# Mutating a minibinder against a DUF7079 domain

A leucine sits in the middle of a helical patch on the target, a DUF7079 domain-containing protein from Burkholderiaceae. Around it lie other nonpolar side chains, a tyrosine and several charged residues. A 76-residue minibinder was modelled against this patch. All structures and binding outcomes here were computed, and none was measured in an assay.

Target sequence: MGNPIDEKEKERIWATMAEFFVDNEIDYDYHAAKICAYPLQDLKEIFFREVAPVCGPNILTPIPPVWLSFDDEWVVREVKELLSKCRKSPLFRIRHELNVLYFRATLRHIWPEVEQAIKRQKDSGKRD

Starting binder: RRFRDYSYEELLDAMEDFIKKLEKRVKENPDEVTEKLLKYAKELYDIFEALKDDGYTDEHLEIVDIFYLIRRILKA

The predicted pose of the binder on its target:
């Protein structure tokens, strides 16, 4: 059983993963290299449950509210606020669980790109 | 016409009807997403029922928004 990811590590992961949601050309390998040391399943859960609810609207709405980049401090603040609201409000927790279901379905084409990049970076560390 | 225009009793009735339809769907064709939607619809109903008709406008609107979200996911 691996060590839990601490809060500072999560903040770096959140900011890194936000780069997968910009409306711009995405260098998957560059960003994956920063986080590939963490277990893939943990990264998948953080992606869908924590980052996607904050950053996912940027790429999924038919109205073009496009951001070419996310501010790291903004991302961290919004994810912290999301998680705090989930602990404090049953209505917000229900909304969050529904959003997670929504993003798992609608981002099913994005995650494989992220996943493959993470695997490539883990494998490249073994080679040299 | 829109759920935000429904009275407390009308919205409660609409949610109950939706839950009954969802229960039937789960029984006839079990599906993990639909089962979760049923669970959350019931939780939402219980929260709304507990509020009573005391005019908590912000919570009423939040419940309407969540109800729309459940219905939107079911259609997807």
């Amino acid at each position: 059983m691996g060590n839990p990811i601490d809060e500072k590590e999560k903040e770096r992961i959140w900011a890194t993963m936000a780069e997968f949601f910009v409306d711009n050309e995405i260098d998957y390998d560059y960003h994956a290299a920063k986080i590939c040391a963490y277990p893939l399943q943990d990264l998948k859960e953080i992606f869908f449950r924590e980052v996607a609810p904050v950053c996912g609207p940027n790429i999924l709405t038919p109205i073009p509210p496009v951001w070419l980049s996310f501010d790291d401090e903004w991302v961290v603040r919004e994810v912290k606020e999301l998680l705090s609201k989930c602990r404090k409000s049953p209505l917000f927790r229900i909304r969050h669980e529904l959003n997670v279901l929504y993003f798992r379905a609608t981002l099913r084409h994005i995650w494989p790109e992220v996943e493959q990049a993470i695997k490539r970076q883990k494998d490249s560390g073994k080679r040299d | 016409r829109r759920f935000r225009d429904y009275s407390y009793e009308e919205l409660l009735d609409a949610m109950e009807d939706f839950i009954k339809k969802l229960e039937k769907r789960v029984k006839e064709n079990p599906d993990e997403v639909t089962e979760k939607l049923l669970k959350y619809a019931k939780e939402l109903y219980d929260i709304f029922e507990a509020l009573k008709d005391d005019g908590y406008t912000d919570e009423h609107l939040e419940i309407v928004d969540i109800f729309y979200l459940i219905r939107r996911i079911l259609k997807a």

Below, residues numbered 90 or higher belong to the target, and all others to the binder. That central leucine, Leu98, initially met Tyr40 from the binder's helix 2 and Leu69, Ile70 and Ile73 from helix 3. Each step mutated the baseline, the best design so far, and was compared with it.

## Step 1: Ile66→Thr and Ile70→Ala

With Ile66→Thr and Ile70→Ala, binding was expected to increase. Thr66 kept Arg95 but released Leu91, while Ala70 still rested on Leu98. Leu69 gained Asn99 and Tyr102, and Glu43 gained Ile94, suggesting that smaller side chains let helix 3 settle closer. Both mutations entered the baseline.

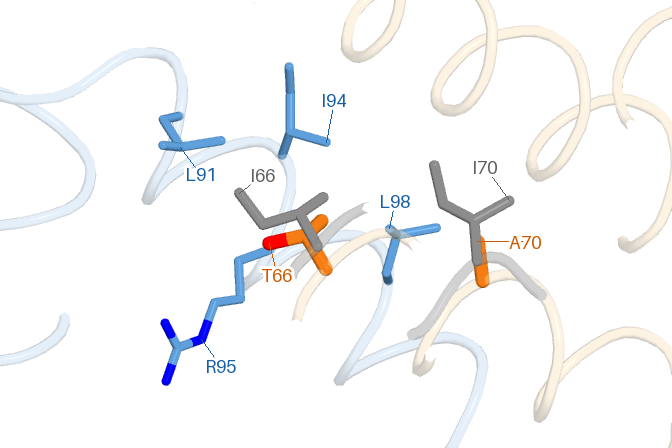
Ile66→Thr and Ile70→Ala near Leu91, Ile94, Arg95 and Leu98, with old side chains gray, new ones orange and target residues blue. Each close-up shows one of several predicted models, with close polar atoms joined by dashes; only those that persist from model to model count as bonds in the text.

## Step 2: Ala70→Tyr and Ala76→Glu

Ala70→Tyr with Ala76→Glu disfavored predicted binding. Glu76, at the binder's tip, traded a faint contact with Ala105 for packing on Thr106 and a salt bridge to Arg108. Tyr70 stayed on Leu98, but Ile63 lost Leu91 and Ile73 lost Leu101, perhaps because the ring displaced helix 3. Neither mutation was kept.

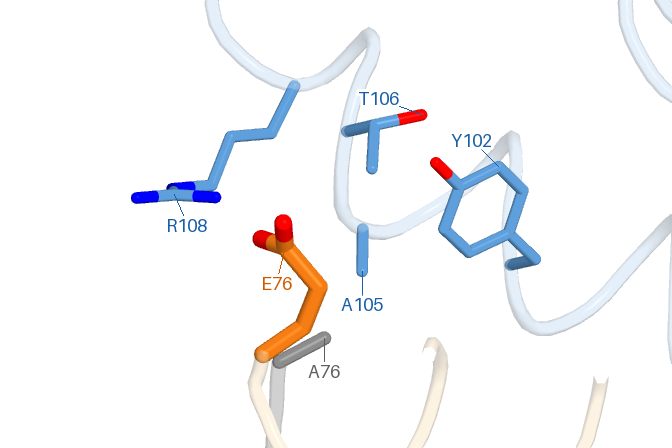
Ala76→Glu beside Tyr102, Ala105, Thr106 and Arg108.

## Step 3: Tyr40→Phe and Ile63→Ala

For Tyr40→Phe with Ile63→Ala, computed binding strength shrank. Phe40 kept Glu97 and Leu98 and added Leu101, and Ala63 still touched Leu91. These contacts did not explain the decline, although the pair removed a hydroxyl and some nonpolar surface. The baseline stood.

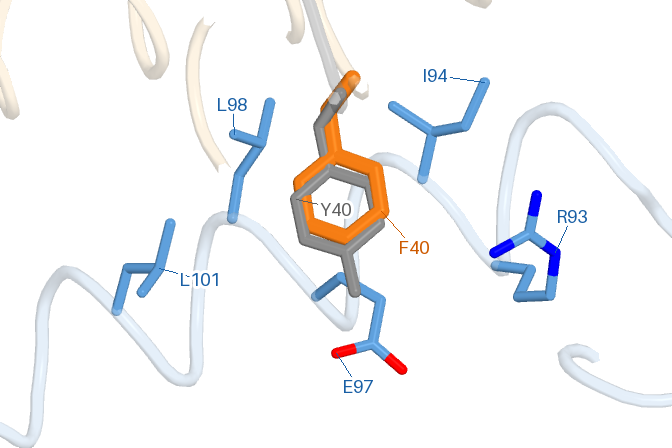
Tyr40→Phe among Arg93, Ile94, Glu97, Leu98 and Leu101.

## Step 4: Thr66→Gln and Leu69→Ser

Adding Thr66→Gln and Leu69→Ser was predicted to make binding much weaker, and the binder could not be placed reliably. Thr66 had lain against Arg95, and Leu69 against Leu98, Asn99 and Tyr102. Polar serine may have covered that surface poorly, or the longer glutamine may have crowded the helix. Both were discarded.

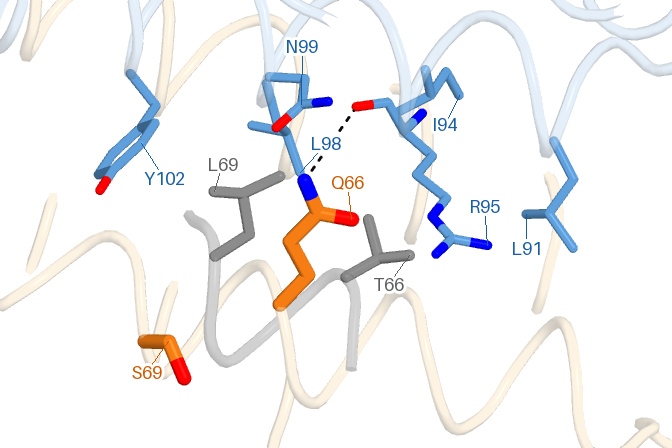
Thr66→Gln and Leu69→Ser near Leu91, Arg95, Leu98 and Tyr102.

## Step 5: Glu62→Arg and Ala70→Lys

Following Glu62→Arg and Ala70→Lys, modelled affinity fell sharply, leaving no trustworthy pose. Glu62 had packed on Leu91, and Ala70 on Leu98. Arginine near Arg95 could have been repelled, while lysine would have brought a charge against a leucine. The pair was rejected.

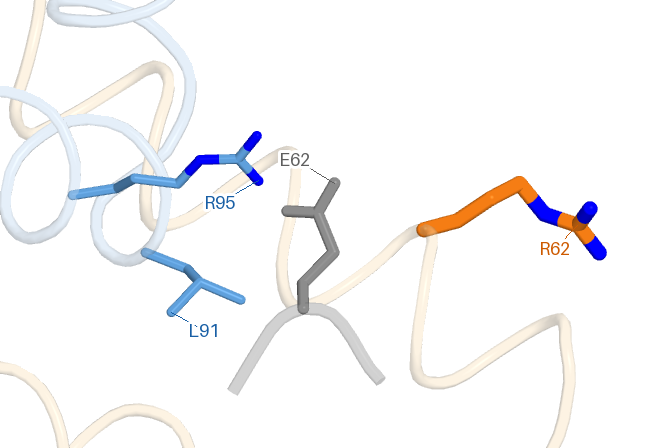
Glu62→Arg near Leu91 and Arg95, with the variant laid onto the earlier design's pose.

## Step 6: Glu59→Ala and Leu69→Met

With Glu59→Ala and Leu69→Met, binding was expected to stay about level. Position 59 lost its marginal contact with Leu91. Met69 held Leu98 and exchanged Asn99 and Tyr102 for Arg95, while Tyr40 gained Leu101. Flexible, nonpolar methionine seemed an adequate substitute, but the baseline was unchanged.

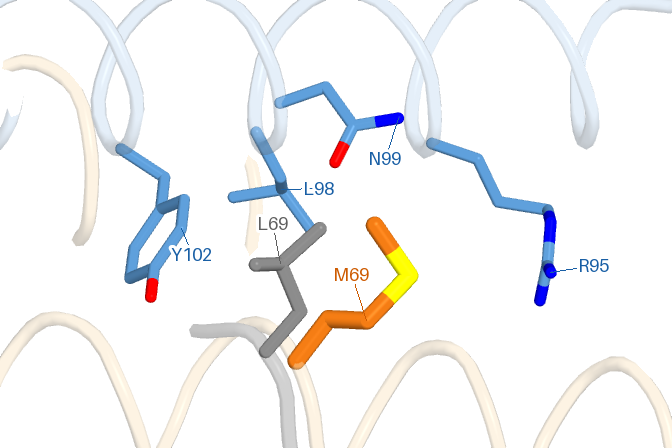
Leu69→Met facing Arg95, Leu98, Asn99 and Tyr102.

## Step 7: Glu59→Leu and Ile63→Arg

Glu59→Leu with Ile63→Arg strongly disfavored predicted binding, and the binder's position became uncertain. Glu59 had only grazed Leu91, whereas Ile63 had packed against it. A long, charged replacement for that nonpolar contact was the likelier cause, though it was not tested alone. Neither was retained.

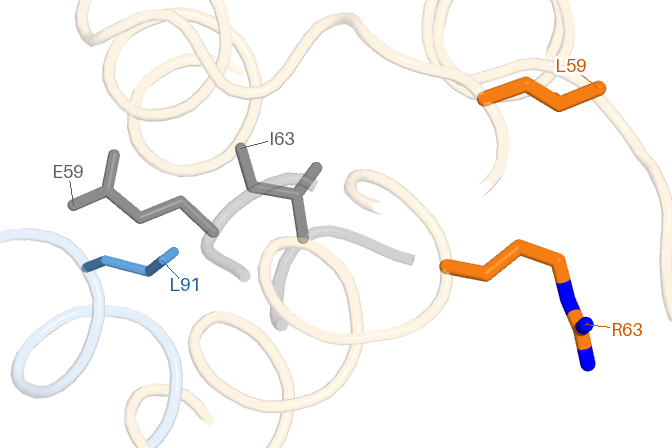
Ile63→Arg and Glu59→Leu beside Leu91, with the variant laid onto the earlier design's pose.

## Step 8: Lys36→Leu and Leu69→Ala

For Lys36→Leu with Leu69→Ala, computed binding strength persisted at about the same level. Leu36 met Leu101 as the lysine had. Ala69 kept only Leu98, but Arg72 formed a hydrogen bond to Asn99 and Ala76 reached Tyr102, so neighbors may have compensated for the missing bulk. The baseline remained.

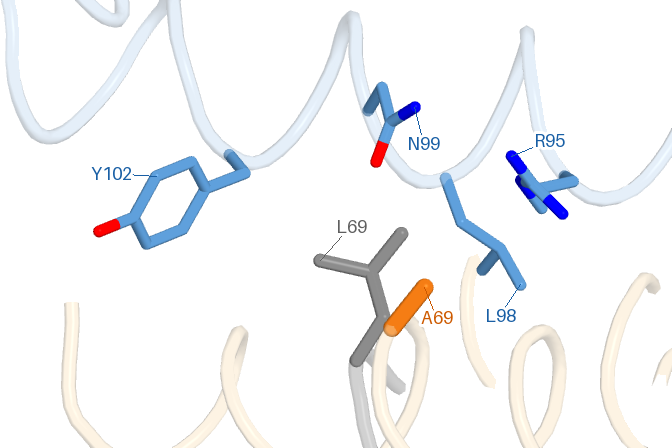
Leu69→Ala facing Arg95, Leu98, Asn99 and Tyr102.

## Step 9: Glu62→Ala and Leu69→Phe

Adding Glu62→Ala and Leu69→Phe was predicted to weaken binding. Phe69 kept the leucine's partners and added Arg95, yet Arg72 stopped packing on Tyr102, and Ala62 hardly reached Leu91. The rigid ring may have crowded its neighbor, and removing an acid near Arg95 may also have hurt. Both were dropped.

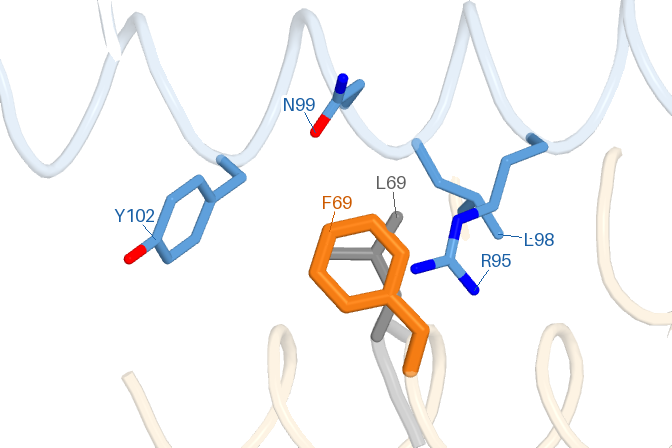
Leu69→Phe facing Arg95, Leu98, Asn99 and Tyr102.

## Step 10: Val33→Ala and Ile73→Met

Following Val33→Ala and Ile73→Met, modelled affinity decreased greatly. Position 33 only brushed Leu101 either way. Ile73 had joined Leu98, Leu101 and Tyr102, but Met73 missed Leu98, and Arg72 lost its packing on Tyr102. An unbranched chain plausibly fitted this junction less well. The baseline was kept.

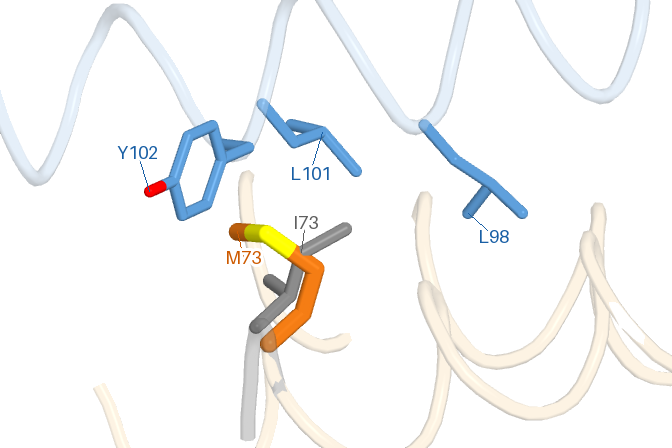
Ile73→Met among Leu98, Leu101 and Tyr102.

## Step 11: Glu62→Ile and Ile73→Phe

With Glu62→Ile and Ile73→Phe, binding was expected to decrease steeply, and no dependable pose emerged. Phenylalanine may have been too large for the space among Leu98, Leu101 and Tyr102, while the glutamate on Leu91 was also gone. Neither mutation went forward.

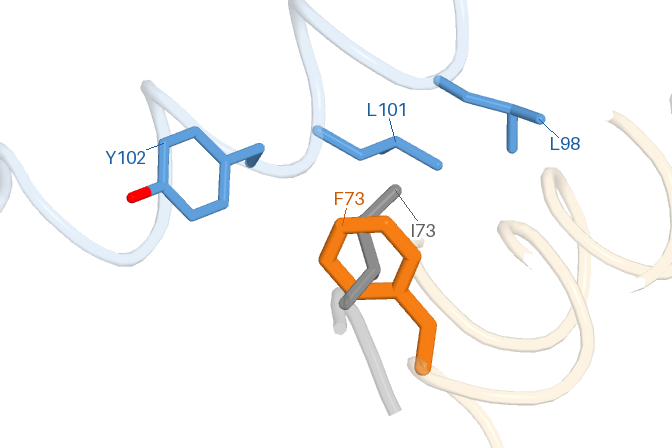
Ile73→Phe among Leu98, Leu101 and Tyr102.

## Step 12: Glu62→Asn and Ile73→Phe

Glu62→Asn with Ile73→Phe heavily disfavored predicted binding, again without a credible pose. A polar residue beside Leu91 thus did no more to rescue Phe73 than a nonpolar one. That pointed toward the ring, although both variants also lacked Glu62. This pair was set aside too.

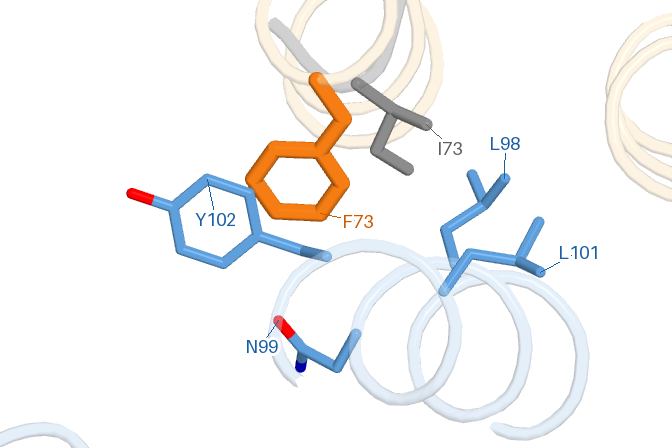
Ile73→Phe near Leu98, Asn99, Leu101 and Tyr102, with the variant laid onto the earlier design's pose.

## Step 13: Ile47→Thr and Glu62→Arg

For Ile47→Thr with Glu62→Arg, computed binding strength diminished. Ile47 had covered Pro90 and Ile94, whereas the smaller, polar threonine made no lasting contact. Arg62 scarcely met Leu91. Since a pose survived with Arg62 here, Lys70 probably contributed to the larger loss in step 5. The baseline held.

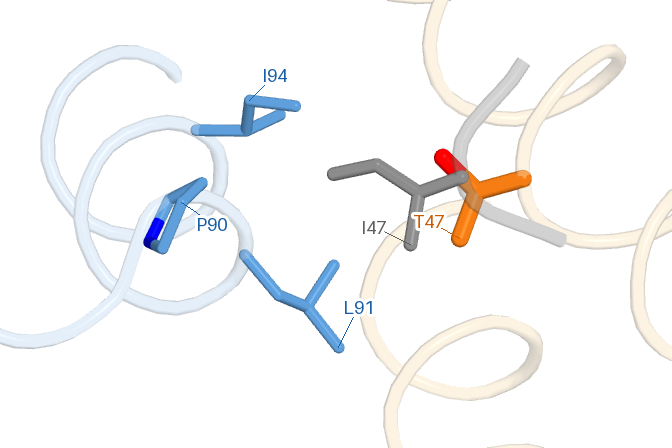
Ile47→Thr near Pro90, Leu91 and Ile94.

## Step 14: Glu43→Ile and Ile63→Trp

Adding Glu43→Ile and Ile63→Trp was predicted to make binding far weaker, with no reliable placement. Glu43 had packed on Ile94 and formed a salt bridge with Arg93, which isoleucine cannot do. Tryptophan may also have overfilled the space against Leu91. Both were rejected.

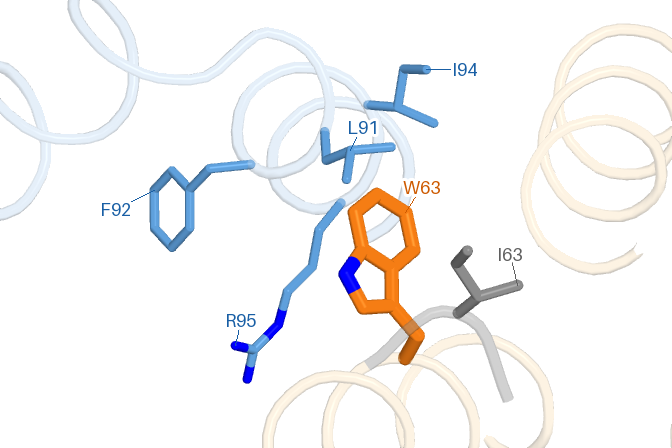
Ile63→Trp near Leu91, Phe92, Ile94 and Arg95.

## Step 15: Arg72→Lys and Ile73→Val

Following Arg72→Lys and Ile73→Val, modelled affinity increased. Lys72 packed on Tyr102 without the arginine's hydrogen bond, and Val73 retained Leu98, Leu101 and Tyr102. Tyr40 gained Leu101, and Ala76 gained Tyr102. Trimming side chains again seemed to allow a closer fit, though neither mutation could be credited alone. Both joined the baseline.

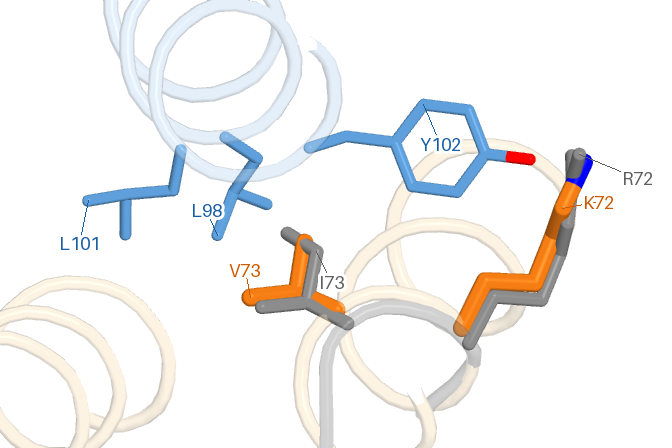
Ile73→Val and Arg72→Lys beside Leu98, Leu101 and Tyr102.

## Step 16: Glu43→Asp and Leu69→Phe

With Glu43→Asp and Leu69→Phe, binding was expected to decline. The shorter Asp43 kept Ile94 but lost the salt bridge to Arg93. Phe69 met the same residues as the leucine, yet Ile47 left Pro90 and Ile94, and Glu62 lost the salt bridge it now had with Arg95. Either mutation could have shifted the binder, and neither was kept.

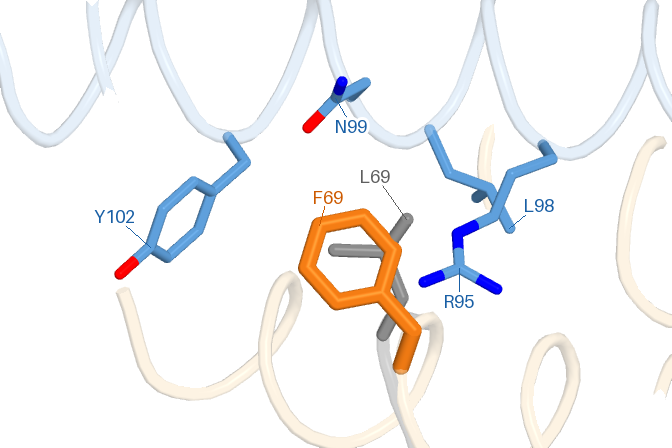
Leu69→Phe against Arg95, Leu98, Asn99 and Tyr102.

## Step 17: Ile63→Ala and Ala76→Gln

Ile63→Ala with Ala76→Gln was roughly neutral for predicted binding. Ala63 still reached Leu91, and Gln76 added Ala105 and Thr106 to its contact with Tyr102. Unless the effects cancelled, alanine was tolerable at 63, casting suspicion on Phe40 in step 3. The baseline stayed.

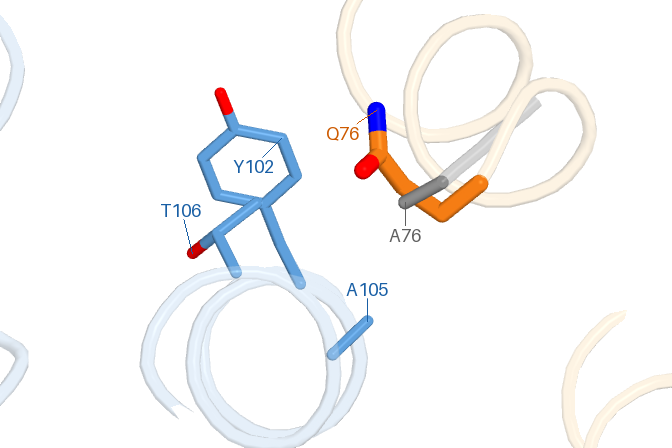
Ala76→Gln beside Tyr102, Ala105 and Thr106.

## Step 18: Lys36→Ile and Leu69→Gln

For Lys36→Ile with Leu69→Gln, computed binding strength dropped. Ile36 stayed on Leu101. Gln69 kept Leu98 and hydrogen-bonded to Asn99 but gave up Arg95 and Tyr102, while Tyr40 lost Leu101 and its hydrogen bond to Glu97. The new polar contact apparently did not repay these losses, and the pair was discarded.

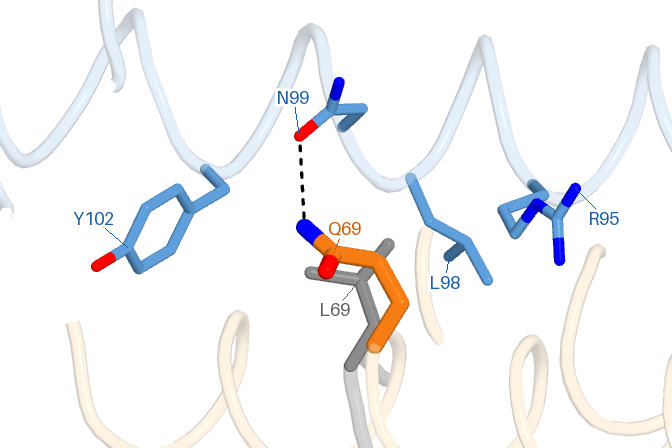
Leu69→Gln facing Arg95, Leu98, Asn99 and Tyr102.

## The final design

The best design came from step 15 and carried Ile66→Thr, Ile70→Ala, Arg72→Lys and Ile73→Val, each a smaller side chain on helix 3. It was predicted to bind far better than the start, with a confidently modelled interface.

Final binder: RRFRDYSYEELLDAMEDFIKKLEKRVKENPDEVTEKLLKYAKELYDIFEALKDDGYTDEHLEIVDTFYLARKVLKA

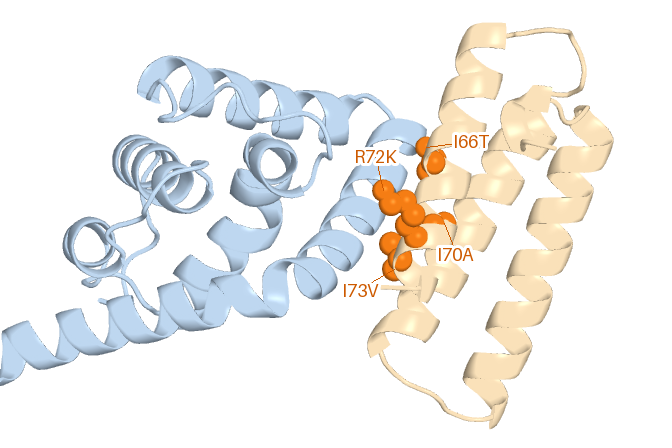
The whole final complex, with the target pale blue, the binder pale orange and side chains that differ from the start as orange spheres.

## What this target wants from a binder

Because mutations came in pairs, preferences at single positions remain inferences. The predictions favored compact side chains on helix 3 around the target's Arg95, Leu98, Leu101 and Tyr102: threonine at binder position 66, alanine at 70 and valine at 73, with lysine at 72 lying on Tyr102. Position 69 suited a nonpolar, nonaromatic residue, with leucine, methionine and alanine appearing in comparable designs.

Toward the other end of the patch, they favored nonpolar cover from Ile47 over Pro90 and Ile94, and from a modest residue at 63 over Leu91. Glutamates at 43 and 62 paired with the target's Arg93 and Arg95, while Tyr40 combined packing on the leucines with a hydrogen bond to Glu97. Peripheral positions 36, 59 and 76 appeared more forgiving.

The predictions argued against long or bulky residues at 63, 70 and 73, rings or polar groups at 69, and replacing Glu43 or Glu62. Extra contacts from a larger side chain did not improve predicted binding here; the gains came when smaller ones were accompanied by new packing elsewhere.